The target was the FixG C-terminal immunoglobulin-like domain-containing protein from an unclassified Hoeflea.

Target sequence: MNYLTIDNTGANTAEIEIQTGDSTVQHYINPEKSYETGQGYLFTLRSAEGGDLTVDISNTSEQLIHHVYIASASVTRRQRALMPGQRRTVRINGDDRFVLLPVGSREE

Starting nanobody, numbered sequentially along the chain: DVQLVESGGGLVQPGGSLRLSCAASESLDDESLLAWYRQGPGEQRELVAVIVGGYVTSYADSVKGRFTISRDNAKNMVYLLMSNLRPEDTAVYYCNREDSTPWGQGTQVTVSS

The predicted pose of the binder on its target:
Amino acid sequence: MNYLTIDNTGANTAEIEIQTGDSTVQHYINPEKSYETGQGYLFTLRSAEGGDLTVDISNTSEQLIHHVYIASASVTRRQRALMPGQRRTVRINGDDRFVLLPVGSREE
Amino acid sequence: DVQLVESGGGLVQPGGSLRLSCAASESLDDESLLAWYRQGPGEQRELVAVIVGGYVTSYADSVKGRFTISRDNAKNMVYLLMSNLRPEDTAVYYCNREDSTPWGQGTQVTVSS
């Protein structure tokens, strides 16, 4: 059962960190590679070594809404939620964290 | 606007510990992103720790294993427990929420031998 699909279309390696309850798993996504996530409570995407990222993120779940946030050196911002079936190109600076919080299919 | 007030800073010796507090003027819902930042002398503000709901999302590499962010929604509080403090942790520490525009005054942490 997939929650997200992440395609790394940029030049730098991405790291996705997945909170799966009391534990956290990490996976690296090299340039031109993709990764399909399983179940998770929170997903955090960052640059593994500090270079800027360009990734395509797809909400591949049938019913989950992902609340979306970016945390940068100077500001935290909530962004538009990623609805089931939606895809978004994300560009973040090497110091940023891009965060997705999946919730059930209720109003955003 | 949510008002966020930082406290708990002080002067501490290297290797010491402090617990910073961030009091919110309004209820903190489970889906809010809250973060601690710090700004050292002559430096840009940098992200230290992030929490969303009950889940810690990340720490700056320089503080991993030494700092712990947590929150208590019943008290509208966010905490940063800092252990094994080093002189390079000297900074003004700020708490922020994703929809909060103004930065607070911060709380000064000074780590000095």

All structures and outcomes below were computed rather than measured, so they are plausible but untested predictions.

## Step 1: E31I

Predicted binding after E31I was much weaker. In CDR1, E31 had hydrogen-bonded to target H67, rested against H67 and L101, and made a backbone hydrogen bond with Y69. The variant could not be placed reliably on the target. Isoleucine has no side-chain group for hydrogen bonding, so this site probably needed some polarity.

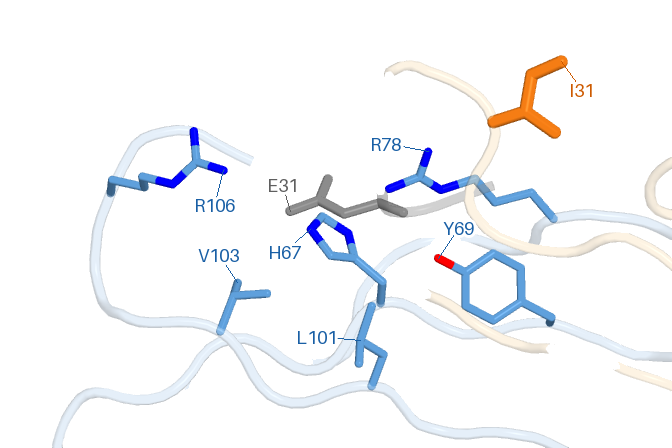
E31I overlaid on the earlier pose near target H67, Y69 and L101, with the old side chain gray, the new one orange and target residues blue. In every panel, a dashed line is a polar contact in that particular model; the discussion ignores those that don't recur across predictions.

## Step 2: N96Y

With N96Y, modelled binding came out far weaker than for the working design, still the starting sequence. N96, in CDR3, only grazed target T76, and the variant had no dependable pose. So small a contact hardly explains the loss, though a bulky ring may have crowded the loop.

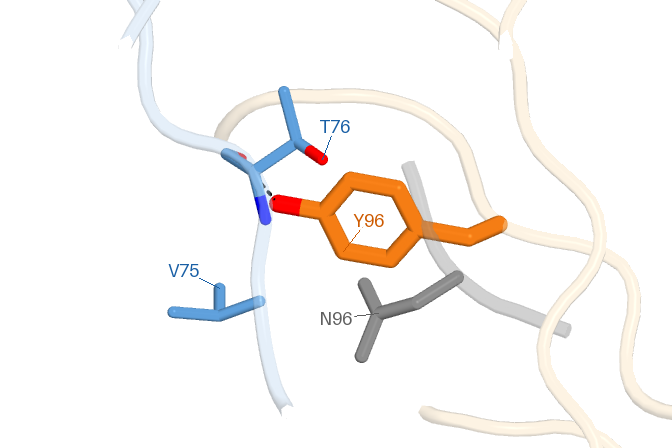
N96Y beside target V75 and T76.

## Step 3: E31G

The E31G variant probably bound the target much worse, and its placement was uncertain. Glycine could in principle keep the backbone bond to target Y69, but offered nothing to H67 or L101. It may also have made CDR1 too flexible.

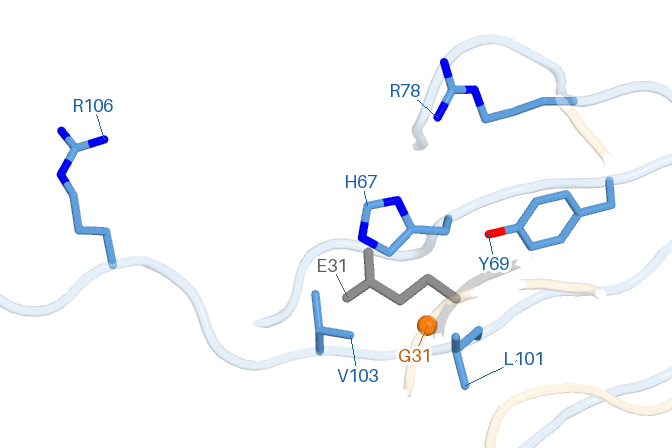
E31G with target H67, Y69, R78 and L101.

## Step 4: Y55S

It would seem that Y55S left predicted affinity far lower. The CDR2 tyrosine had lain against target Q19, Y41 and L42, and no convincing complex emerged with serine. Serine keeps a hydroxyl but lacks the ring, which suggested that the broad aromatic surface was what suited this largely hydrophobic patch.

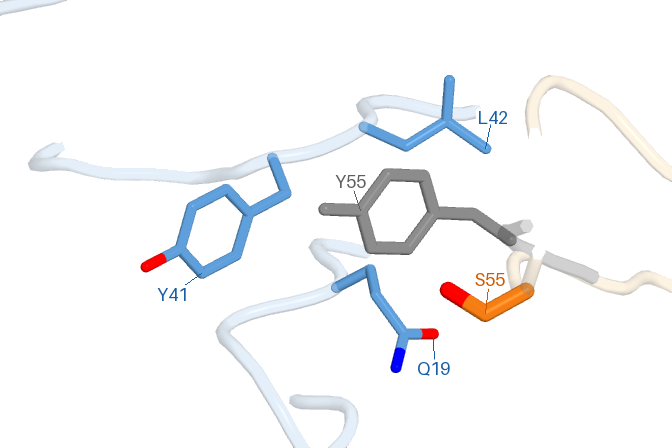
Y55S overlaid on the earlier pose, with target Q19, Y41 and L42.

## Step 5: E31N and Y55S

The E31N, Y55S variant's computed affinity decreased sharply, and it had no reliable pose. The substitutions altered both the contact with target H67 and the packing on Q19, Y41 and L42. Since Y55S had been very damaging alone, this said little about asparagine at binder position 31.

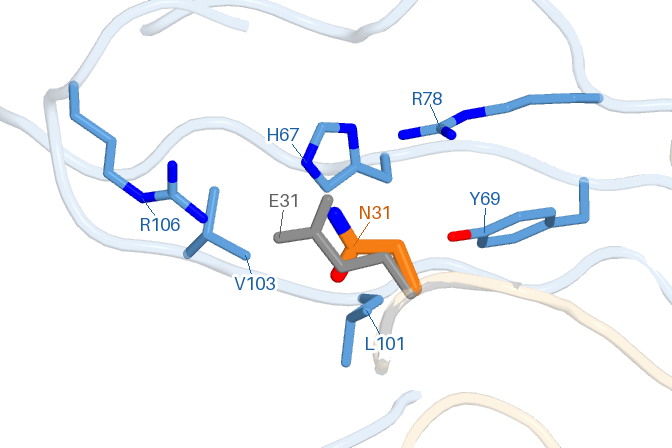
E31N overlaid on the earlier pose near target H67, Y69 and L101.

## Step 6: T57L and Y59R

In predicted binding, the T57L, Y59R variant was impaired. In CDR2, T57 had rested on target L42, while Y59 only brushed the target's R97. The new complex was uncertain. Leucine may have been too long, or the arginine may have been repelled by the target's R97, but the two effects could not be separated.

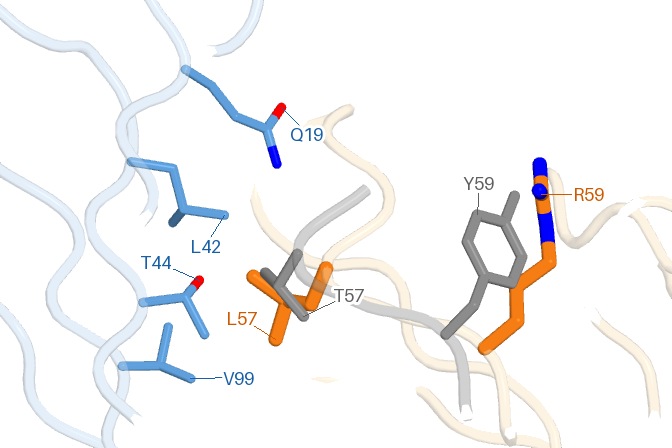
T57L and Y59R with target Q19, L42, T44 and V99.

## Step 7: L33V

Binding after L33V was predicted to be much weaker. L33, in CDR1, had nestled against target Y69, T76 and V99, and the variant found no secure position. Valine is also hydrophobic, but it is shorter and branches next to the backbone, so it probably could not fill the same space.

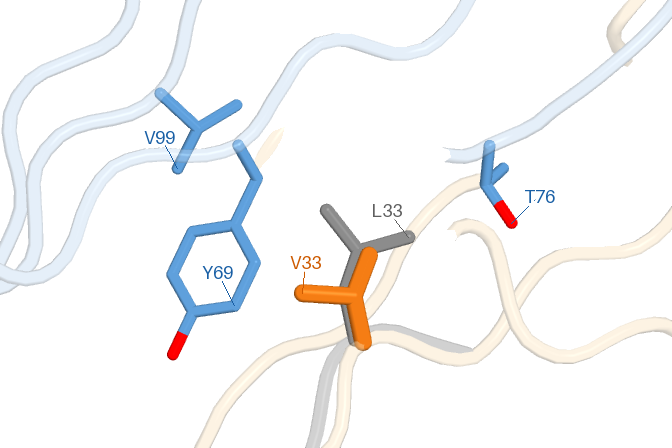
L33V overlaid on the earlier pose, with target Y69, T76 and V99.

## Step 8: T57K

With T57K, computed binding came out far weaker than for the working design. A compact residue lying on target L42 had become a long, charged one, and no trustworthy pose resulted. Lysine was probably a poor match for that nonpolar neighbour.

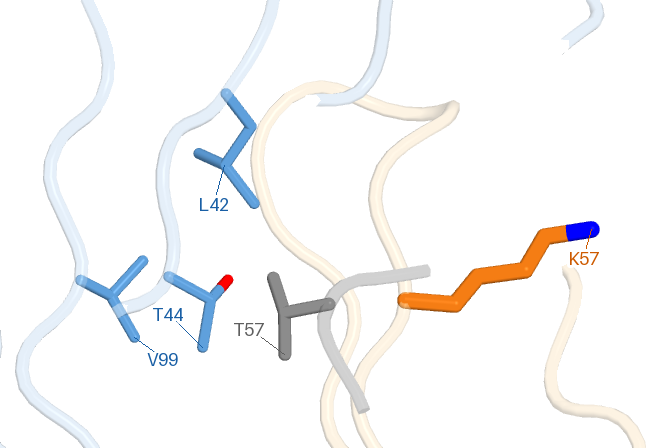
T57K with target L42, T44 and V99.

## Step 9: Y55F and T57V

The Y55F, T57V variant probably bound the target better. F55 kept the tyrosine's packing on target Q19, Y41 and L42, while V57 lay against V99 where threonine had touched L42. Each substitution removed a hydroxyl while largely preserving shape, which may have made these residues easier to bury, though neither was tested alone.

The interface also shifted elsewhere. The binder's framework Y37 gained contacts with target S74 and V75 and a hydrogen bond to the T76 backbone. Binder E31 left target L101, binder S58 lost its hydrogen bond to target R97, and binder K64 was no longer near the like charge of target R46. This variant became the working design.

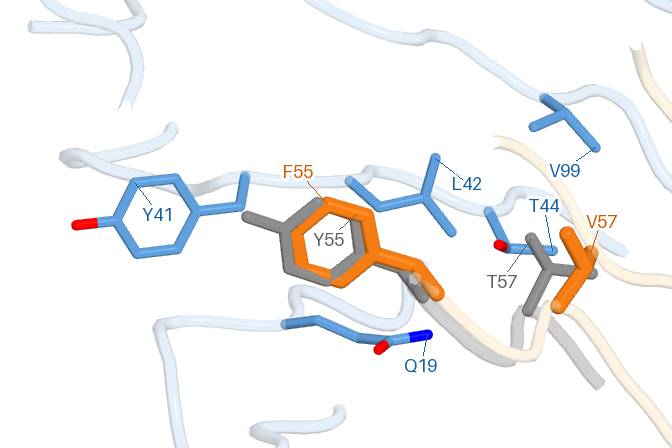
Y55F and T57V with target Q19, Y41, L42 and V99.

## Step 10: L33A and S58R

It would seem that L33A with S58R left modelled affinity far lower, with no credible pose. In the working design, L33 lay on target Y69 and T76, and S58 only skimmed the target's R97. Alanine would remove most of that packing, and arginine would bring one positive charge near another. Either could have been responsible.

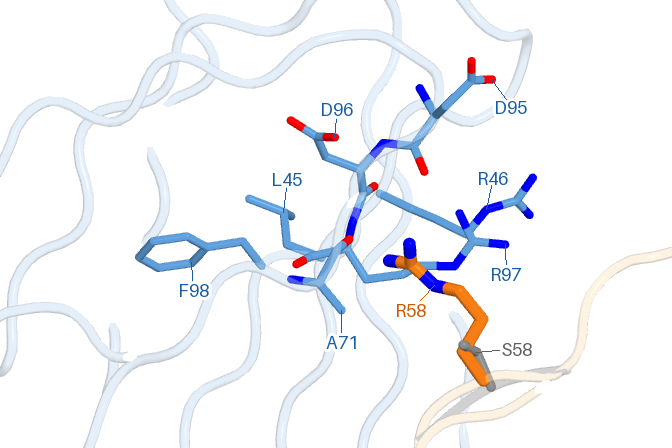
S58R overlaid on the earlier pose near target R46, D95, D96 and R97.

## Step 11: L33I

The L33I variant's predicted affinity decreased greatly, and it could not be placed with confidence. Isoleucine matches leucine in size and hydrophobicity but, like valine, branches at the first side-chain carbon. The fit against target Y69 and T76 therefore seemed to depend on leucine's shape.

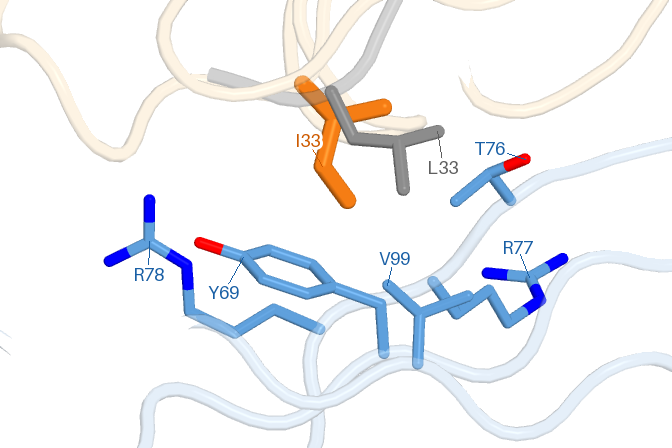
L33I with target Y69, T76 and V99.

## Step 12: D99Y

As modelled, the D99Y variant's binding was severely impaired. In CDR3, D99 had made a backbone-to-backbone hydrogen bond with target T76, rested on R78 and hydrogen-bonded to the R78 backbone. The variant's pose was unreliable. A large neutral ring probably could not replace the small carboxylate along this basic strand.

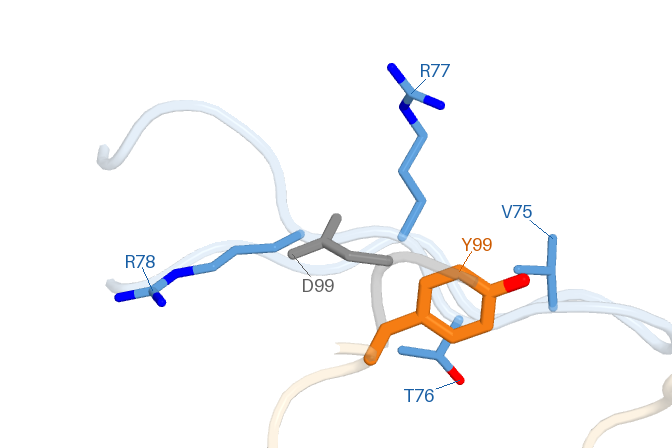
D99Y with target V75, T76, R77 and R78.

## Step 13: L33T

Computed binding after L33T was much weaker, again without a dependable complex. Threonine combined valine's short, branched shape with a polar hydroxyl, and probably replaced little of leucine's packing on target Y69 and T76.

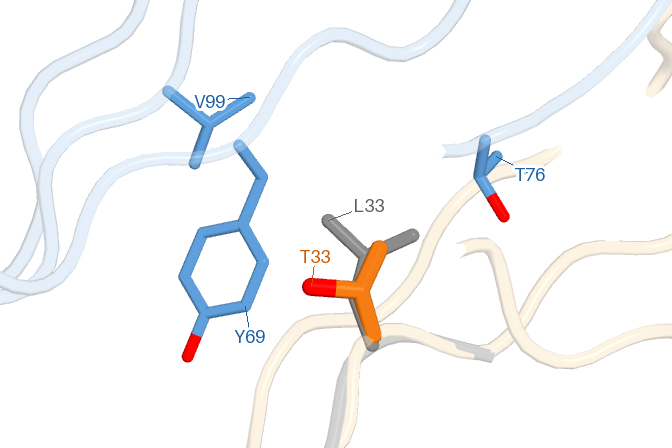
L33T overlaid on the earlier pose, with target Y69, T76 and V99.

## Step 14: R97T

With R97T in the binder's CDR3, predicted binding came out far weaker than for the working design. The arginine had made only glancing contact with target T76. Threonine gained a backbone hydrogen bond there, and binder E31 returned to target L101.

However, E31 lost the salt bridge it made with target R78 in the working design, binder E98 came off target T76, and binder D99 lost its bond to the R78 backbone. The arginine may thus have mattered indirectly, by holding the neighbouring residues in position.

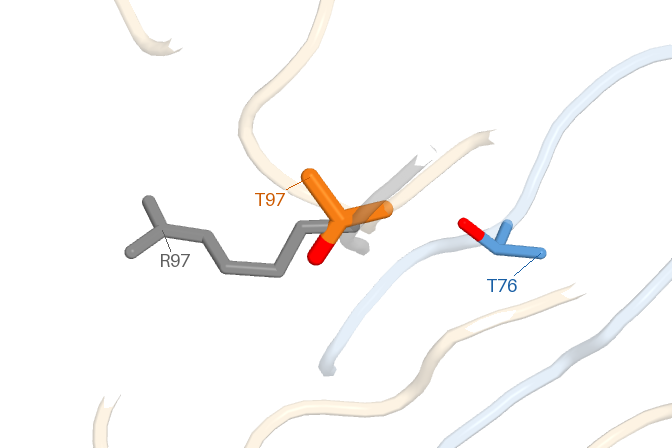
The binder's R97T beside target T76.

## Step 15: E31T

The E31T variant probably bound the target better. T31 kept the packing on target H67 and the backbone hydrogen bonds with Y69 and R78. It gave up the hydrogen bond to H67 and exchanged the R78 salt bridge for a hydrogen bond, while binder Y37 lost its bond to the target S72 backbone.

These contacts did not clearly explain the gain. Threonine may have supplied the polar group that isoleucine and glycine lacked, with less flexibility and a lower cost of burial than glutamate, although those earlier variants had a different CDR2. E31T joined Y55F and T57V in the working design.

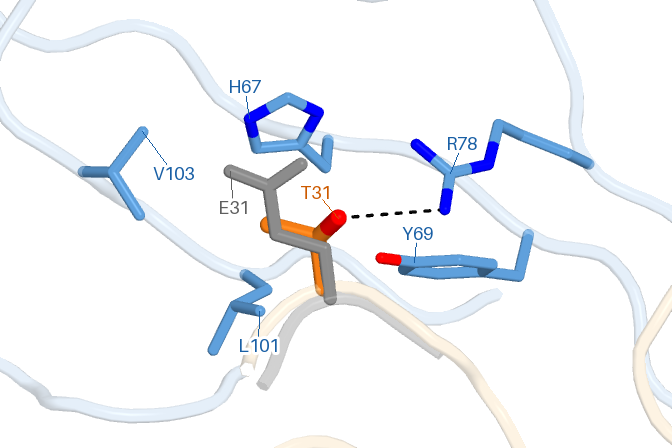
E31T with target H67, Y69 and R78.

## Step 16: E98F

It would seem that E98F left predicted affinity much lower. E98, in CDR3, had lain across target Y69, T76, R77 and R78 and formed a salt bridge with R78. No reliable pose was found with phenylalanine, which cannot pair with that charge and may have been too bulky for the site.

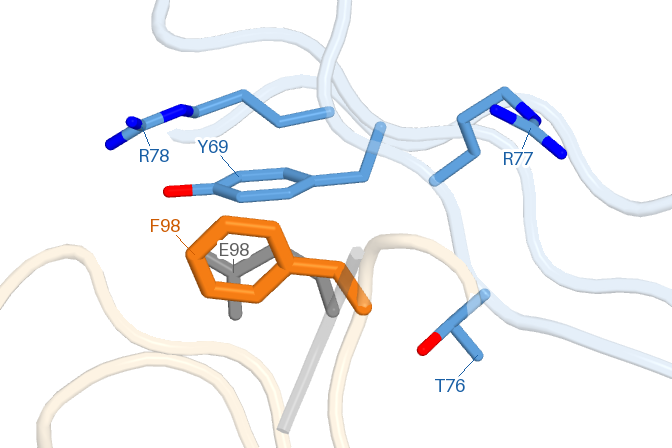
E98F with target Y69, T76, R77 and R78.

## Step 17: V57P and R97K

The V57P, R97K variant's modelled affinity decreased steeply, and its placement was uncertain. V57 had rested on target V99, and the binder's R97 had only just reached target T76. Proline may have distorted the CDR2 backbone, and lysine keeps arginine's charge without its full hydrogen-bonding capacity. Neither could be blamed individually.

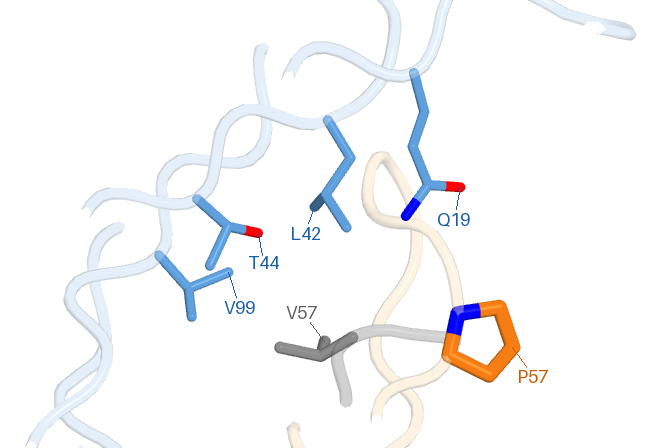
V57P overlaid on the earlier pose, with target Q19, L42, T44 and V99.

## Step 18: E98D and D99Y

In predicted binding, the E98D, D99Y variant was greatly impaired. D98 kept the salt bridge with target R78 but lost glutamate's packing on Y69, T76, R77 and R78. Y99 settled on target V75 and T76, giving up aspartate's contact with R77 and its bonds to the T76 and R78 backbones. Binder T31 and V52 picked up target L101, while binder Y37 left target S74 and V75.

Keeping the salt bridge was apparently not enough. Because D99Y had already been very damaging alone, the cost of the shorter acid remained unclear.

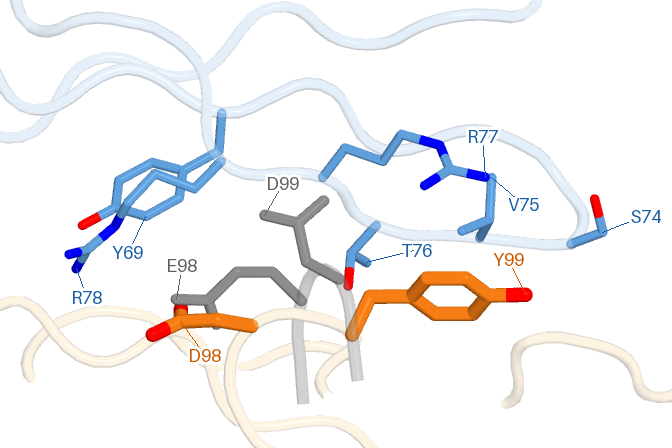
E98D and D99Y with target Y69, V75, T76, R77 and R78.

## The final design

The best design overall came from step 15 and carried E31T, Y55F and T57V. It was predicted to bind far better than the starting nanobody, with a confidently modelled interface.

Final sequence: DVQLVESGGGLVQPGGSLRLSCAASESLDDTSLLAWYRQGPGEQRELVAVIVGGFVVSYADSVKGRFTISRDNAKNMVYLLMSNLRPEDTAVYYCNREDSTPWGQGTQVTVSS

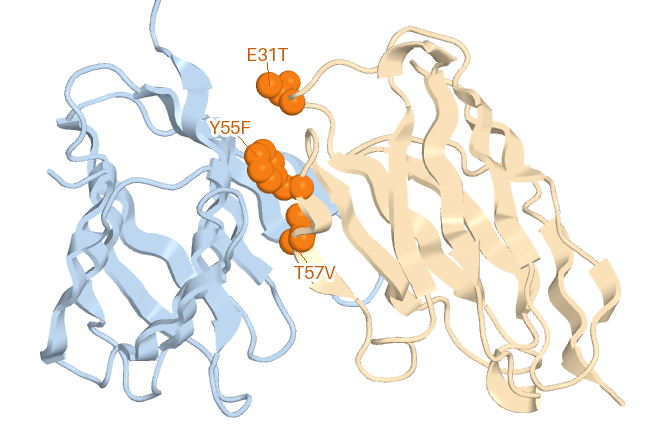
The whole final complex, with the target pale blue, the binder pale orange and the side chains of T31, F55 and V57 as orange spheres.

## What the target wanted

Along the target's T76–R78 strand, the predictions favored acidic residues in CDR3. Binder E98 combined broad packing with a salt bridge to R78, and binder D99 bonded to the strand's backbone. Aromatic replacements at either position fared badly. Binder N96 and R97 were best left alone, despite hardly touching the target.

In CDR1, they favored threonine at position 31, a compact, neutral hydrogen-bonding residue against target H67 and R78, over glutamate, isoleucine or glycine. Position 33 called for leucine against target Y69 and T76, since even isoleucine was a poor substitute.

In CDR2, they favored an aromatic ring at position 55 together with a compact nonpolar residue at 57. In the final model, F55 lay on target Y41, L42 and L101, and V57 on target V99. Serine at 55 and lysine at 57 were changes to avoid. Variants with arginine at 58 or 59, or leucine or proline at 57, also fared worse, though each carried a second substitution.

Binder Y37, L47, V52 and V56 completed the modelled interface, with Y37 and L47 against the target's A71–T76 stretch, V52 on target L42 and Y69, and V56 making a backbone hydrogen bond with target Q19. They were never varied, so their preferences remained unknown.